# Side-chain replacements in a minibinder against a Bradyrhizobium N-acetyltransferase

Target, an N-acetyltransferase from Bradyrhizobium: MTQRRIIYGESADMCRWAAATIGAGGGFSSDAHAIGMEVDGEIVAVTVWNCFETHNCLMSIASDGSKRWMTREFLFRSFAYPYIQLGLPRTTTKSDERNLPSIRLAHHLGYREEGRLRKAAPGGRGDIVFGMLKEECRWIDRRFAEIAAKAEREVQNG

Starting binder: MDLSDEDMILALKLMKAFYIKNMEKLKKIEEKVKNPEDEKKYEKLKDQSFKNMDEFFAEFMDGGDKSADDIFKNLKKKLDDDFDDFFDDLDDFD

Co-folded model of the target and the binder:
Amino acid sequence: MTQRRIIYGESADMCRWAAATIGAGGGFSSDAHAIGMEVDGEIVAVTVWNCFETHNCLMSIASDGSKRWMTREFLFRSFAYPYIQLGLPRTTTKSDERNLPSIRLAHHLGYREEGRLRKAAPGGRGDIVFGMLKEECRWIDRRFAEIAAKAEREVQNG
Amino acid sequence: MDLSDEDMILALKLMKAFYIKNMEKLKKIEEKVKNPEDEKKYEKLKDQSFKNMDEFFAEFMDGGDKSADDIFKNLKKKLDDDFDDFFDDLDDFD
Repeated sequence: MTQRRIIYGESADMCRWAAATIGAGGGFSSDAHAIGMEVDGEIVAVTVWNCFETHNCLMSIASDGSKRWMTREFLFRSFAYPYIQLGLPRTTTKSDERNLPSIRLAHHLGYREEGRLRKAAPGGRGDIVFGMLKEECRWIDRRFAEIAAKAEREVQNG
Repeated sequence: MDLSDEDMILALKLMKAFYIKNMEKLKKIEEKVKNPEDEKKYEKLKDQSFKNMDEFFAEFMDGGDKSADDIFKNLKKKLDDDFDDFFDDLDDFD
């Protein structure tokens, strides 16, 4: 039936696809990492993480406009990277205030509005800044999240 | 299968240390990139490094049909193979 595959090891190509798809003319910063979702030989979405800080990173999902990428596996991997593998307590995403589909997606994923960056988008528009805390993320397997939380505590105590 | 939880905890701690060291290695190589040919080689090296980590995590987190023992065995094997030099360096952090 439908052939689905997560693309690893092609971050540079995935970032170029994502930048072209969302109209990010300058591309992503050099620290960017990305995975892709392929369905029947076609890339349908890319998750990009960049601007890494001690406690945060930016997270962007570019898609072909379909819902074919919204699988449990792809969402799990997309959020597991910052929260589990990197151990970050939060991630940030941004949307042009007029990009209603992007804003609805951010809310659907569980992001909360945290602020607005005035004149950060074309035409004098602002960007909406969204954030999600690790403990708010519903896309990570609960048992795995508990194991990871214990691992983090043992690092802090040892 | 709570016995695998403590081994998984240890494995996650070691994987995080490996990730940090690998990113440090990549950064040092990036600083030596001087021309477009080296830039392409660096991109491929960076992609392979992320692929190794991402696929390892995917296998670790996708324990579907595999038993807990099989998942742990595979994780320990990969850690032993990929982290030998890191374990030698890790003694300096104790």

All structures are computer models, and all effects on binding are predicted from them rather than measured.

## The binder's helical core

The first mutant combines I9A in binder helix 1 with M61V in helix 2. The starting design cannot be placed reliably on the target, so neither old residue has assignable contacts. The pair is predicted to be neutral for binding and is not kept. In the mutant, Ala9 lies against target Ala151, and Val61 against target Phe76 and Phe144.

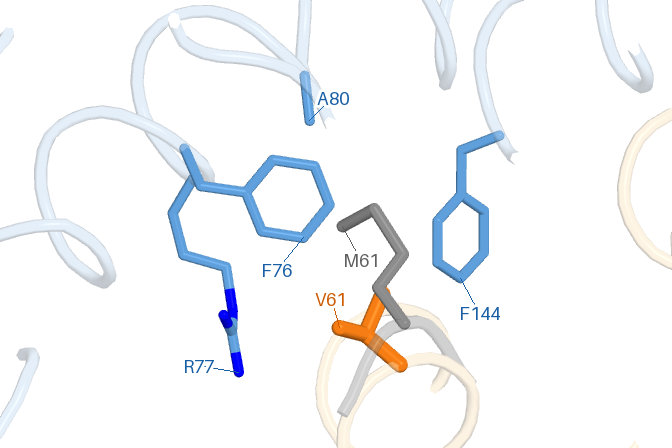
Replacement M61V near target Phe76, Arg77, Ala80 and Phe144, with the old side chain gray, the new one orange and target residues blue. Throughout, dashed lines are the polar contacts of just the one model drawn; the description keeps to bonds found in a majority of the models.

The next mutant carries M61V alone, again in the starting design. It makes for a better predicted binder and becomes the parent. Val61 rests on target Phe76, Arg77 and Phe144, where a compact, branched side chain may fit more readily than flexible methionine. By comparison, I9A appears to have cancelled this gain, perhaps by removing nonpolar surface.

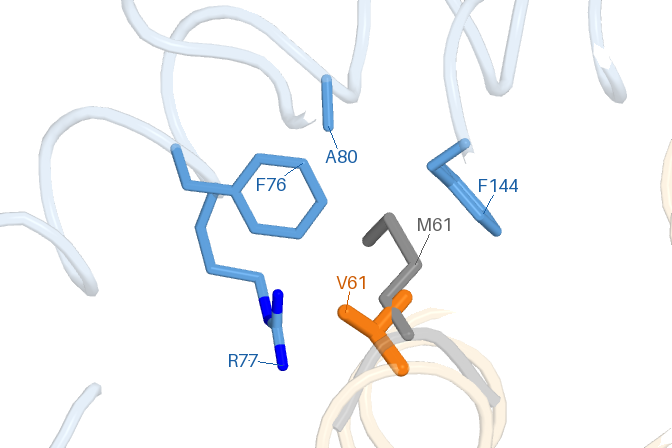
Replacement M61V with target Phe76, Arg77, Ala80 and Phe144.

F57S and F60M remove two rings from helix 2. Binder Phe57 contacts target Ala80, Ile84 and Gln85, while Phe60 meets target Phe144. This mutant is predicted to bind far worse and has no well-defined position on the target. Loss of hydrophobic burial is the likely cause, though the two effects cannot be separated.

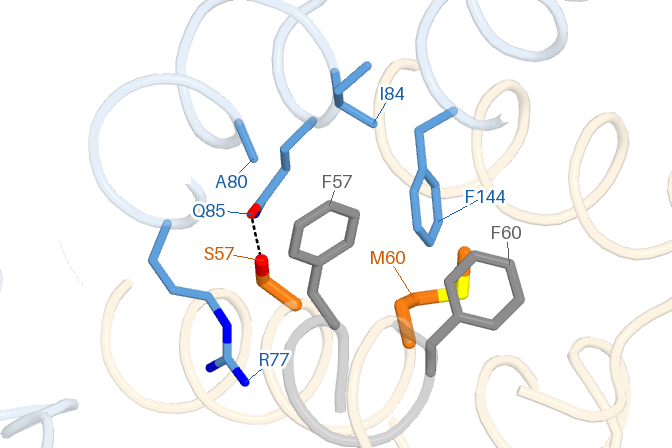
Replacements F57S and F60M with target Arg77, Ala80, Ile84, Gln85 and Phe144.

D54F replaces an aspartate that lies against target Tyr8 and hydrogen-bonds to target His33. Modeling suggests that the binder loses affinity, and the parent stands. The mutant cannot be docked with confidence. In this parent, the ring may not make up for the lost hydrogen bond.

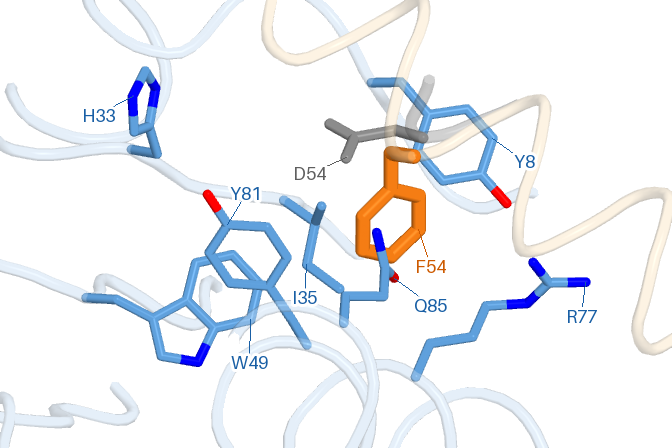
Replacement D54F with target Tyr8, His33, Ile35, Trp49, Arg77, Tyr81 and Gln85.

E43D shortens a helix 2 glutamate that touches target Ala12 and forms a salt bridge with target Arg16. The replacement rates as neutral for predicted binding and is set aside. Asp43 makes no persistent contact, and binder Glu30 and Asp47 lose hydrogen bonds to target Ser30 and Ala12. Binder Lys51 now meets target Tyr8, and Asp54 bonds to target Gln85. Either these changes offset one another or the salt bridge contributes little.

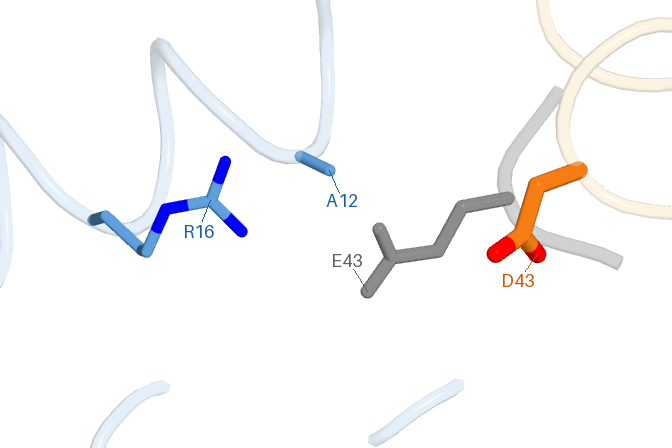
Replacement E43D with target Ala12 and Arg16.

## Contacts along both helices

One mutant brings together K13E, Y19K, D47R and E55A. In helix 1, Lys13 lies along target Ala151 and Val155 and pairs with Glu154, while Tyr19 contacts target Tyr81 and Leu86 and bonds to Gln85. In helix 2, Asp47 bonds to the backbone of target Ser11 and Ala12, and Glu55 touches target Tyr8. The result is a much worse predicted binder, with no reliable placement. Glu13 would face a like charge, and arginine cannot accept backbone hydrogen bonds as Asp47 does, but no single replacement can be blamed.

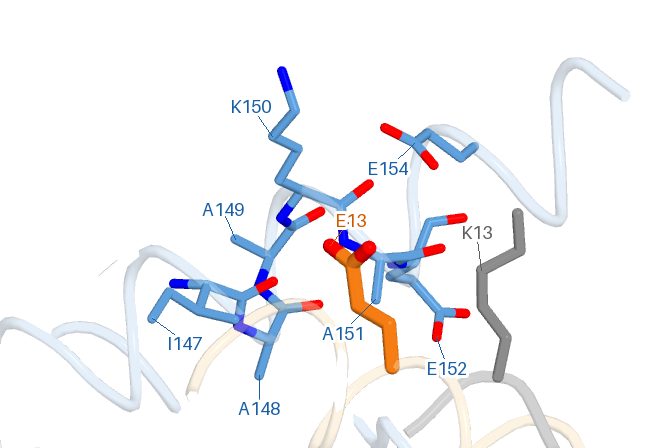
Replacement K13E, with the mutant laid onto the parent's pose, near target Ile147, Lys150, Ala151, Glu152 and Glu154.

M1S alters the binder's first residue, which has no lasting target contact, and A58D alters an alanine resting on target Tyr8. This mutant is expected to bind better and becomes the parent. Ser1 remains free, whereas Asp58 stays against Tyr8, hydrogen-bonds to it and forms a salt bridge with target Arg77. These interactions plausibly explain the gain, although A58D is not tested alone.

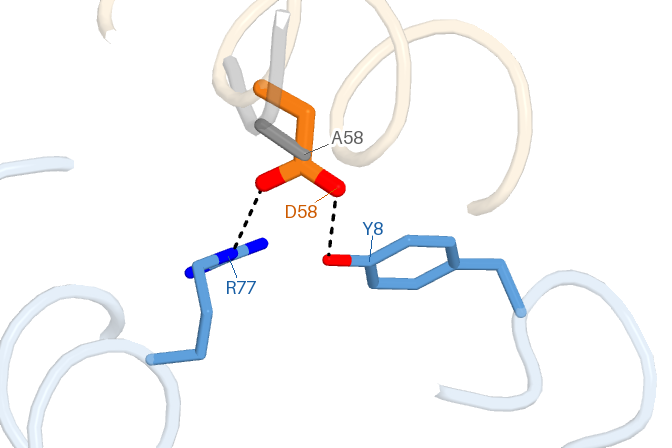
Replacement A58D with target Tyr8 and Arg77.

I9M and F57Q come next. Binder Ile9 sits on target Ile147, Lys150 and Ala151, and Phe57 covers target Phe76, Arg77, Ala80, Ile84 and Gln85. Modeling indicates a large loss of affinity, and the binding mode becomes uncertain. Glutamine, like serine earlier, is probably a poor match for the largely nonpolar patch under residue 57, though Met9 may contribute.

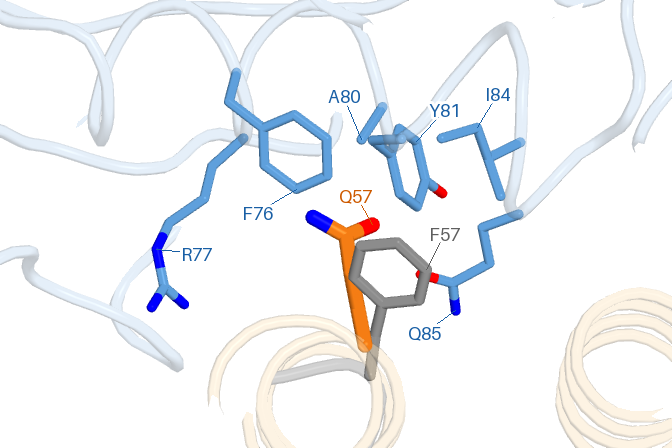
Replacement F57Q with target Phe76, Arg77, Ala80, Tyr81, Ile84 and Gln85.

Y19H is paired with G63N. In this parent Tyr19 leans on target Leu86, and Gly63, in a binder loop, has no regular partner. The pair is predicted to be unfavorable and is dropped. His19 still touches Leu86 and adds packing and a hydrogen bond with target Tyr81, while Asn63 stays unengaged. The contacts do not explain the loss.

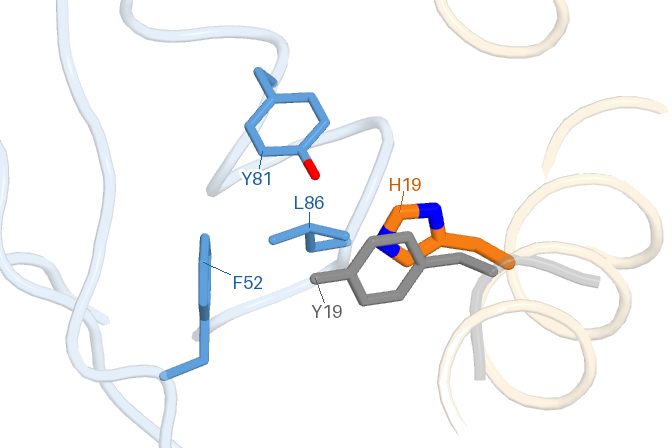
Replacement Y19H with target Phe52, Tyr81 and Leu86.

## The target's strands and N-terminal loop

F50Q replaces a helix 2 phenylalanine that lies on target His33, in a strand. It makes for a far weaker predicted binder, which no longer settles in a clear orientation. Since this is the only replacement, the ring appears to be an anchor that a polar amide cannot imitate.

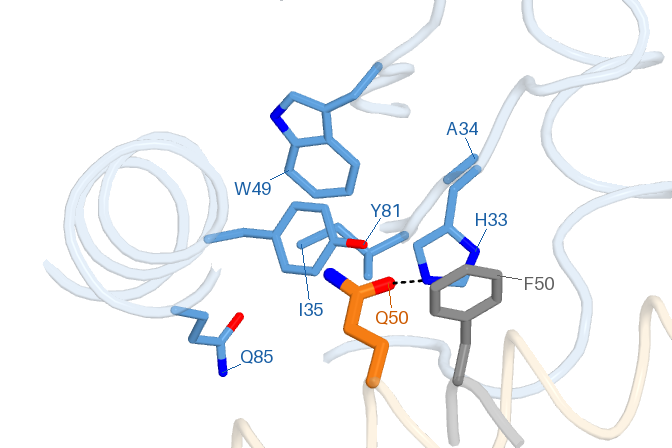
Replacement F50Q with target His33, Ala34, Ile35, Trp49, Tyr81 and Gln85.

E30N and D47Y change two acidic binder residues. Glu30 hydrogen-bonds to target Ser30, while Asp47 nestles against target Gly9, Glu10 and Ser11 and bonds to the Ser11 backbone. This mutant is computed to bind far worse, and its position is unresolved. A small carboxylate suits exposed backbone amides, so bulky tyrosine may disrupt the fit, although E30N could share responsibility.

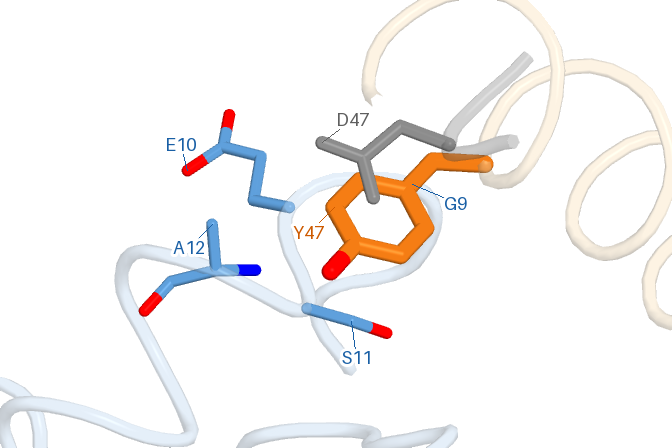
Replacement D47Y with target Gly9, Glu10, Ser11 and Ala12.

Y19R is combined with D54F. Binder Tyr19 touches target Leu86, and Asp54 contacts target Tyr8 and bonds to His33. Modeling suggests a gain in affinity, and the mutant becomes the parent. Arg19 retains Leu86 and hydrogen-bonds to the side chain and backbone of target Gln85. Phe54 lies among target Tyr8, Ile35, Trp49, Arg77 and Tyr81, surroundings well suited to a ring.

Elsewhere, binder Lys16 pairs with target Glu152 and Asp47 gains bonds to target Glu10 and Ser11, while binder Glu43 and Lys46 lose their links to target Arg16 and Ala32. Because D54F alone was unfavorable in an earlier parent, any benefit seems to depend on context, perhaps on Arg19 or the nearby Asp58.

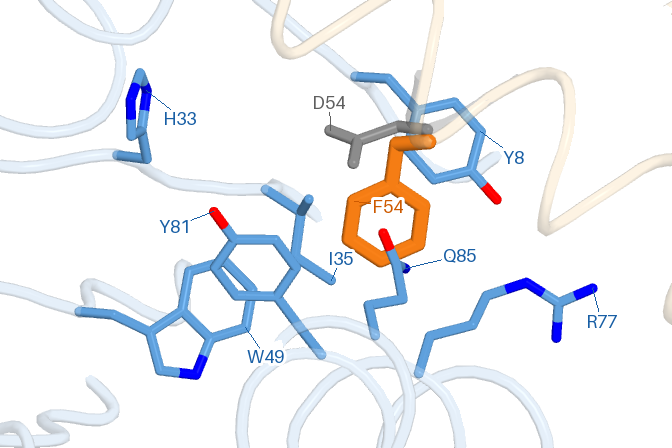
Replacement D54F with target Tyr8, His33, Ile35, Trp49, Arg77, Tyr81 and Gln85.

## The target's C-terminal helix

L3Y, M8L, L12F and A17I alter the binder's N-terminal region. Leu3 makes a backbone hydrogen bond with target Arg143, and Met8 contacts target Phe144 and Ile147. Leu12 contacts target Ile147, Ala148 and Ala151, while Ala17 has no consistent partner. The set is predicted to favor binding and is carried forward.

Tyr3 and Leu8 keep the old contacts, and Ile17 remains unengaged. Phe12 trades Ala151 for target Ile84, and so spans two target helices. Binder Met15 also reaches target Gln85, while Lys46 loses a bond to the target Ser30 backbone. Fuller nonpolar packing may underlie the gain, but no replacement is isolated.

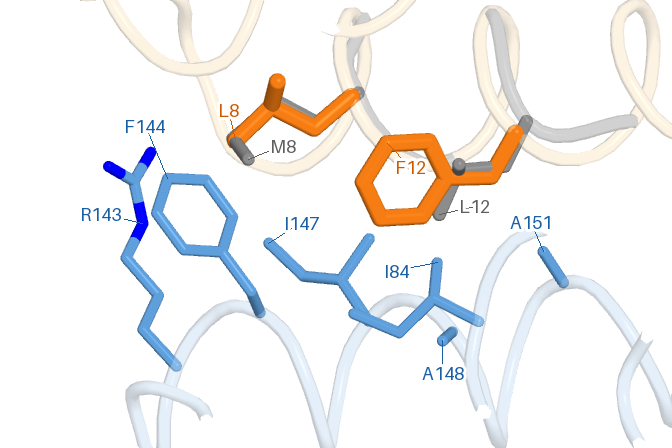
Replacements L12F and M8L with target Ile84, Arg143, Phe144, Ile147, Ala148 and Ala151.

## The face of binder helix 2

F57I and D58N change adjacent residues. Binder Phe57 covers target Phe76, Ala80, Ile84 and Gln85, and Asp58 bonds to target Tyr8 and pairs with Arg77. They make for a worse predicted binder and are not kept. Ile57 only grazes Gln85, and Asn58 hydrogen-bonds to Tyr8 and Arg77 but cannot form a salt bridge. Binder Arg19 and Asp47 also lose some of their contacts. Reduced coverage, lost charge or both could be responsible.

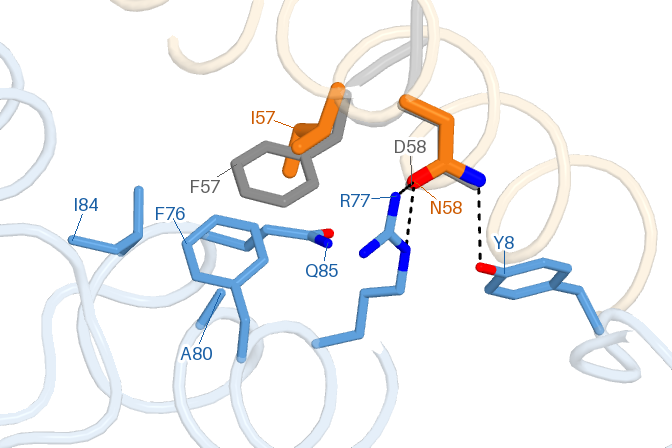
Replacements F57I and D58N with target Tyr8, Phe76, Arg77, Ala80, Ile84 and Gln85.

D47E and F57Y each enlarge a side chain slightly. Binder Asp47 grips the target loop from Gly9 to Ser11, and Phe57 occupies the same patch as before. This mutant is expected to bind worse, so the parent remains. Glu47 keeps the loop contacts and adds a bond to the Gly9 backbone. Tyr57 bonds to target Gln85 and makes a backbone bond with Arg77, but leaves Ile84. Binder Arg19 loses a bond to Gln85, and binder Asp62 lies near the like-charged target Glu73. These costs may outweigh the new bonds and the added packing of binder Met53 and Phe54.

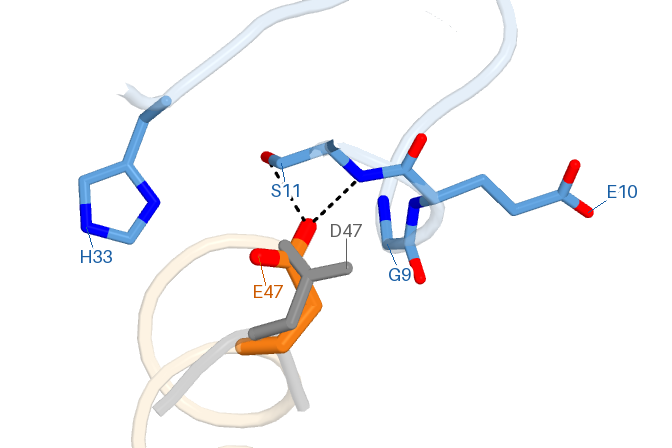
Replacement D47E with target Gly9, Glu10, Ser11 and His33.

## The complete interface

The best design carries M1S, L3Y, M8L, L12F, A17I, Y19R, D54F, A58D and M61V. It is predicted to bind far better than the start, with a confidently modeled interface.

Final binder: SDYSDEDLILAFKLMKIFRIKNMEKLKKIEEKVKNPEDEKKYEKLKDQSFKNMFEFFDEFVDGGDKSADDIFKNLKKKLDDDFDDFFDDLDDFD

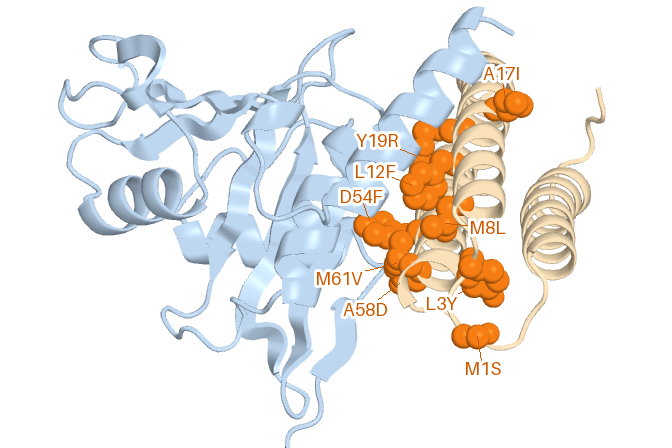
The final complex, with the target pale blue, the binder pale orange and side chains that differ from the start as orange spheres.

The predictions favor a nonpolar center built from both binder helices. Phe50 covers target His33, Ala34, Ile35, Trp49 and Tyr81, with Phe54 alongside in the final context. Position 57 appears to need phenylalanine over target Phe76, Ala80 and Ile84, and compact Val61 suits target Phe76 and Phe144. Binder Leu8, Ile9 and Phe12 supply hydrophobic bulk around target Ile147.

Around this center, the models favor complementary polar groups. Binder Asp47 holds the target Gly9 to Ser11 loop, Asp58 and Asp62 pair with target Arg77, and Asp5 pairs with target Arg143. Binder Lys13 and Lys16 meet target Glu154 and Glu152, and Arg19 bonds to target Gln85.

The predictions argue most directly against a polar amide at position 50. Every mutant that replaces Phe57 or Asp47, reverses the charge at 13 or neutralizes Asp58 also fares worse, though always alongside other replacements. Extra hydrogen bonds are best not pursued at the expense of nonpolar packing or charge pairing.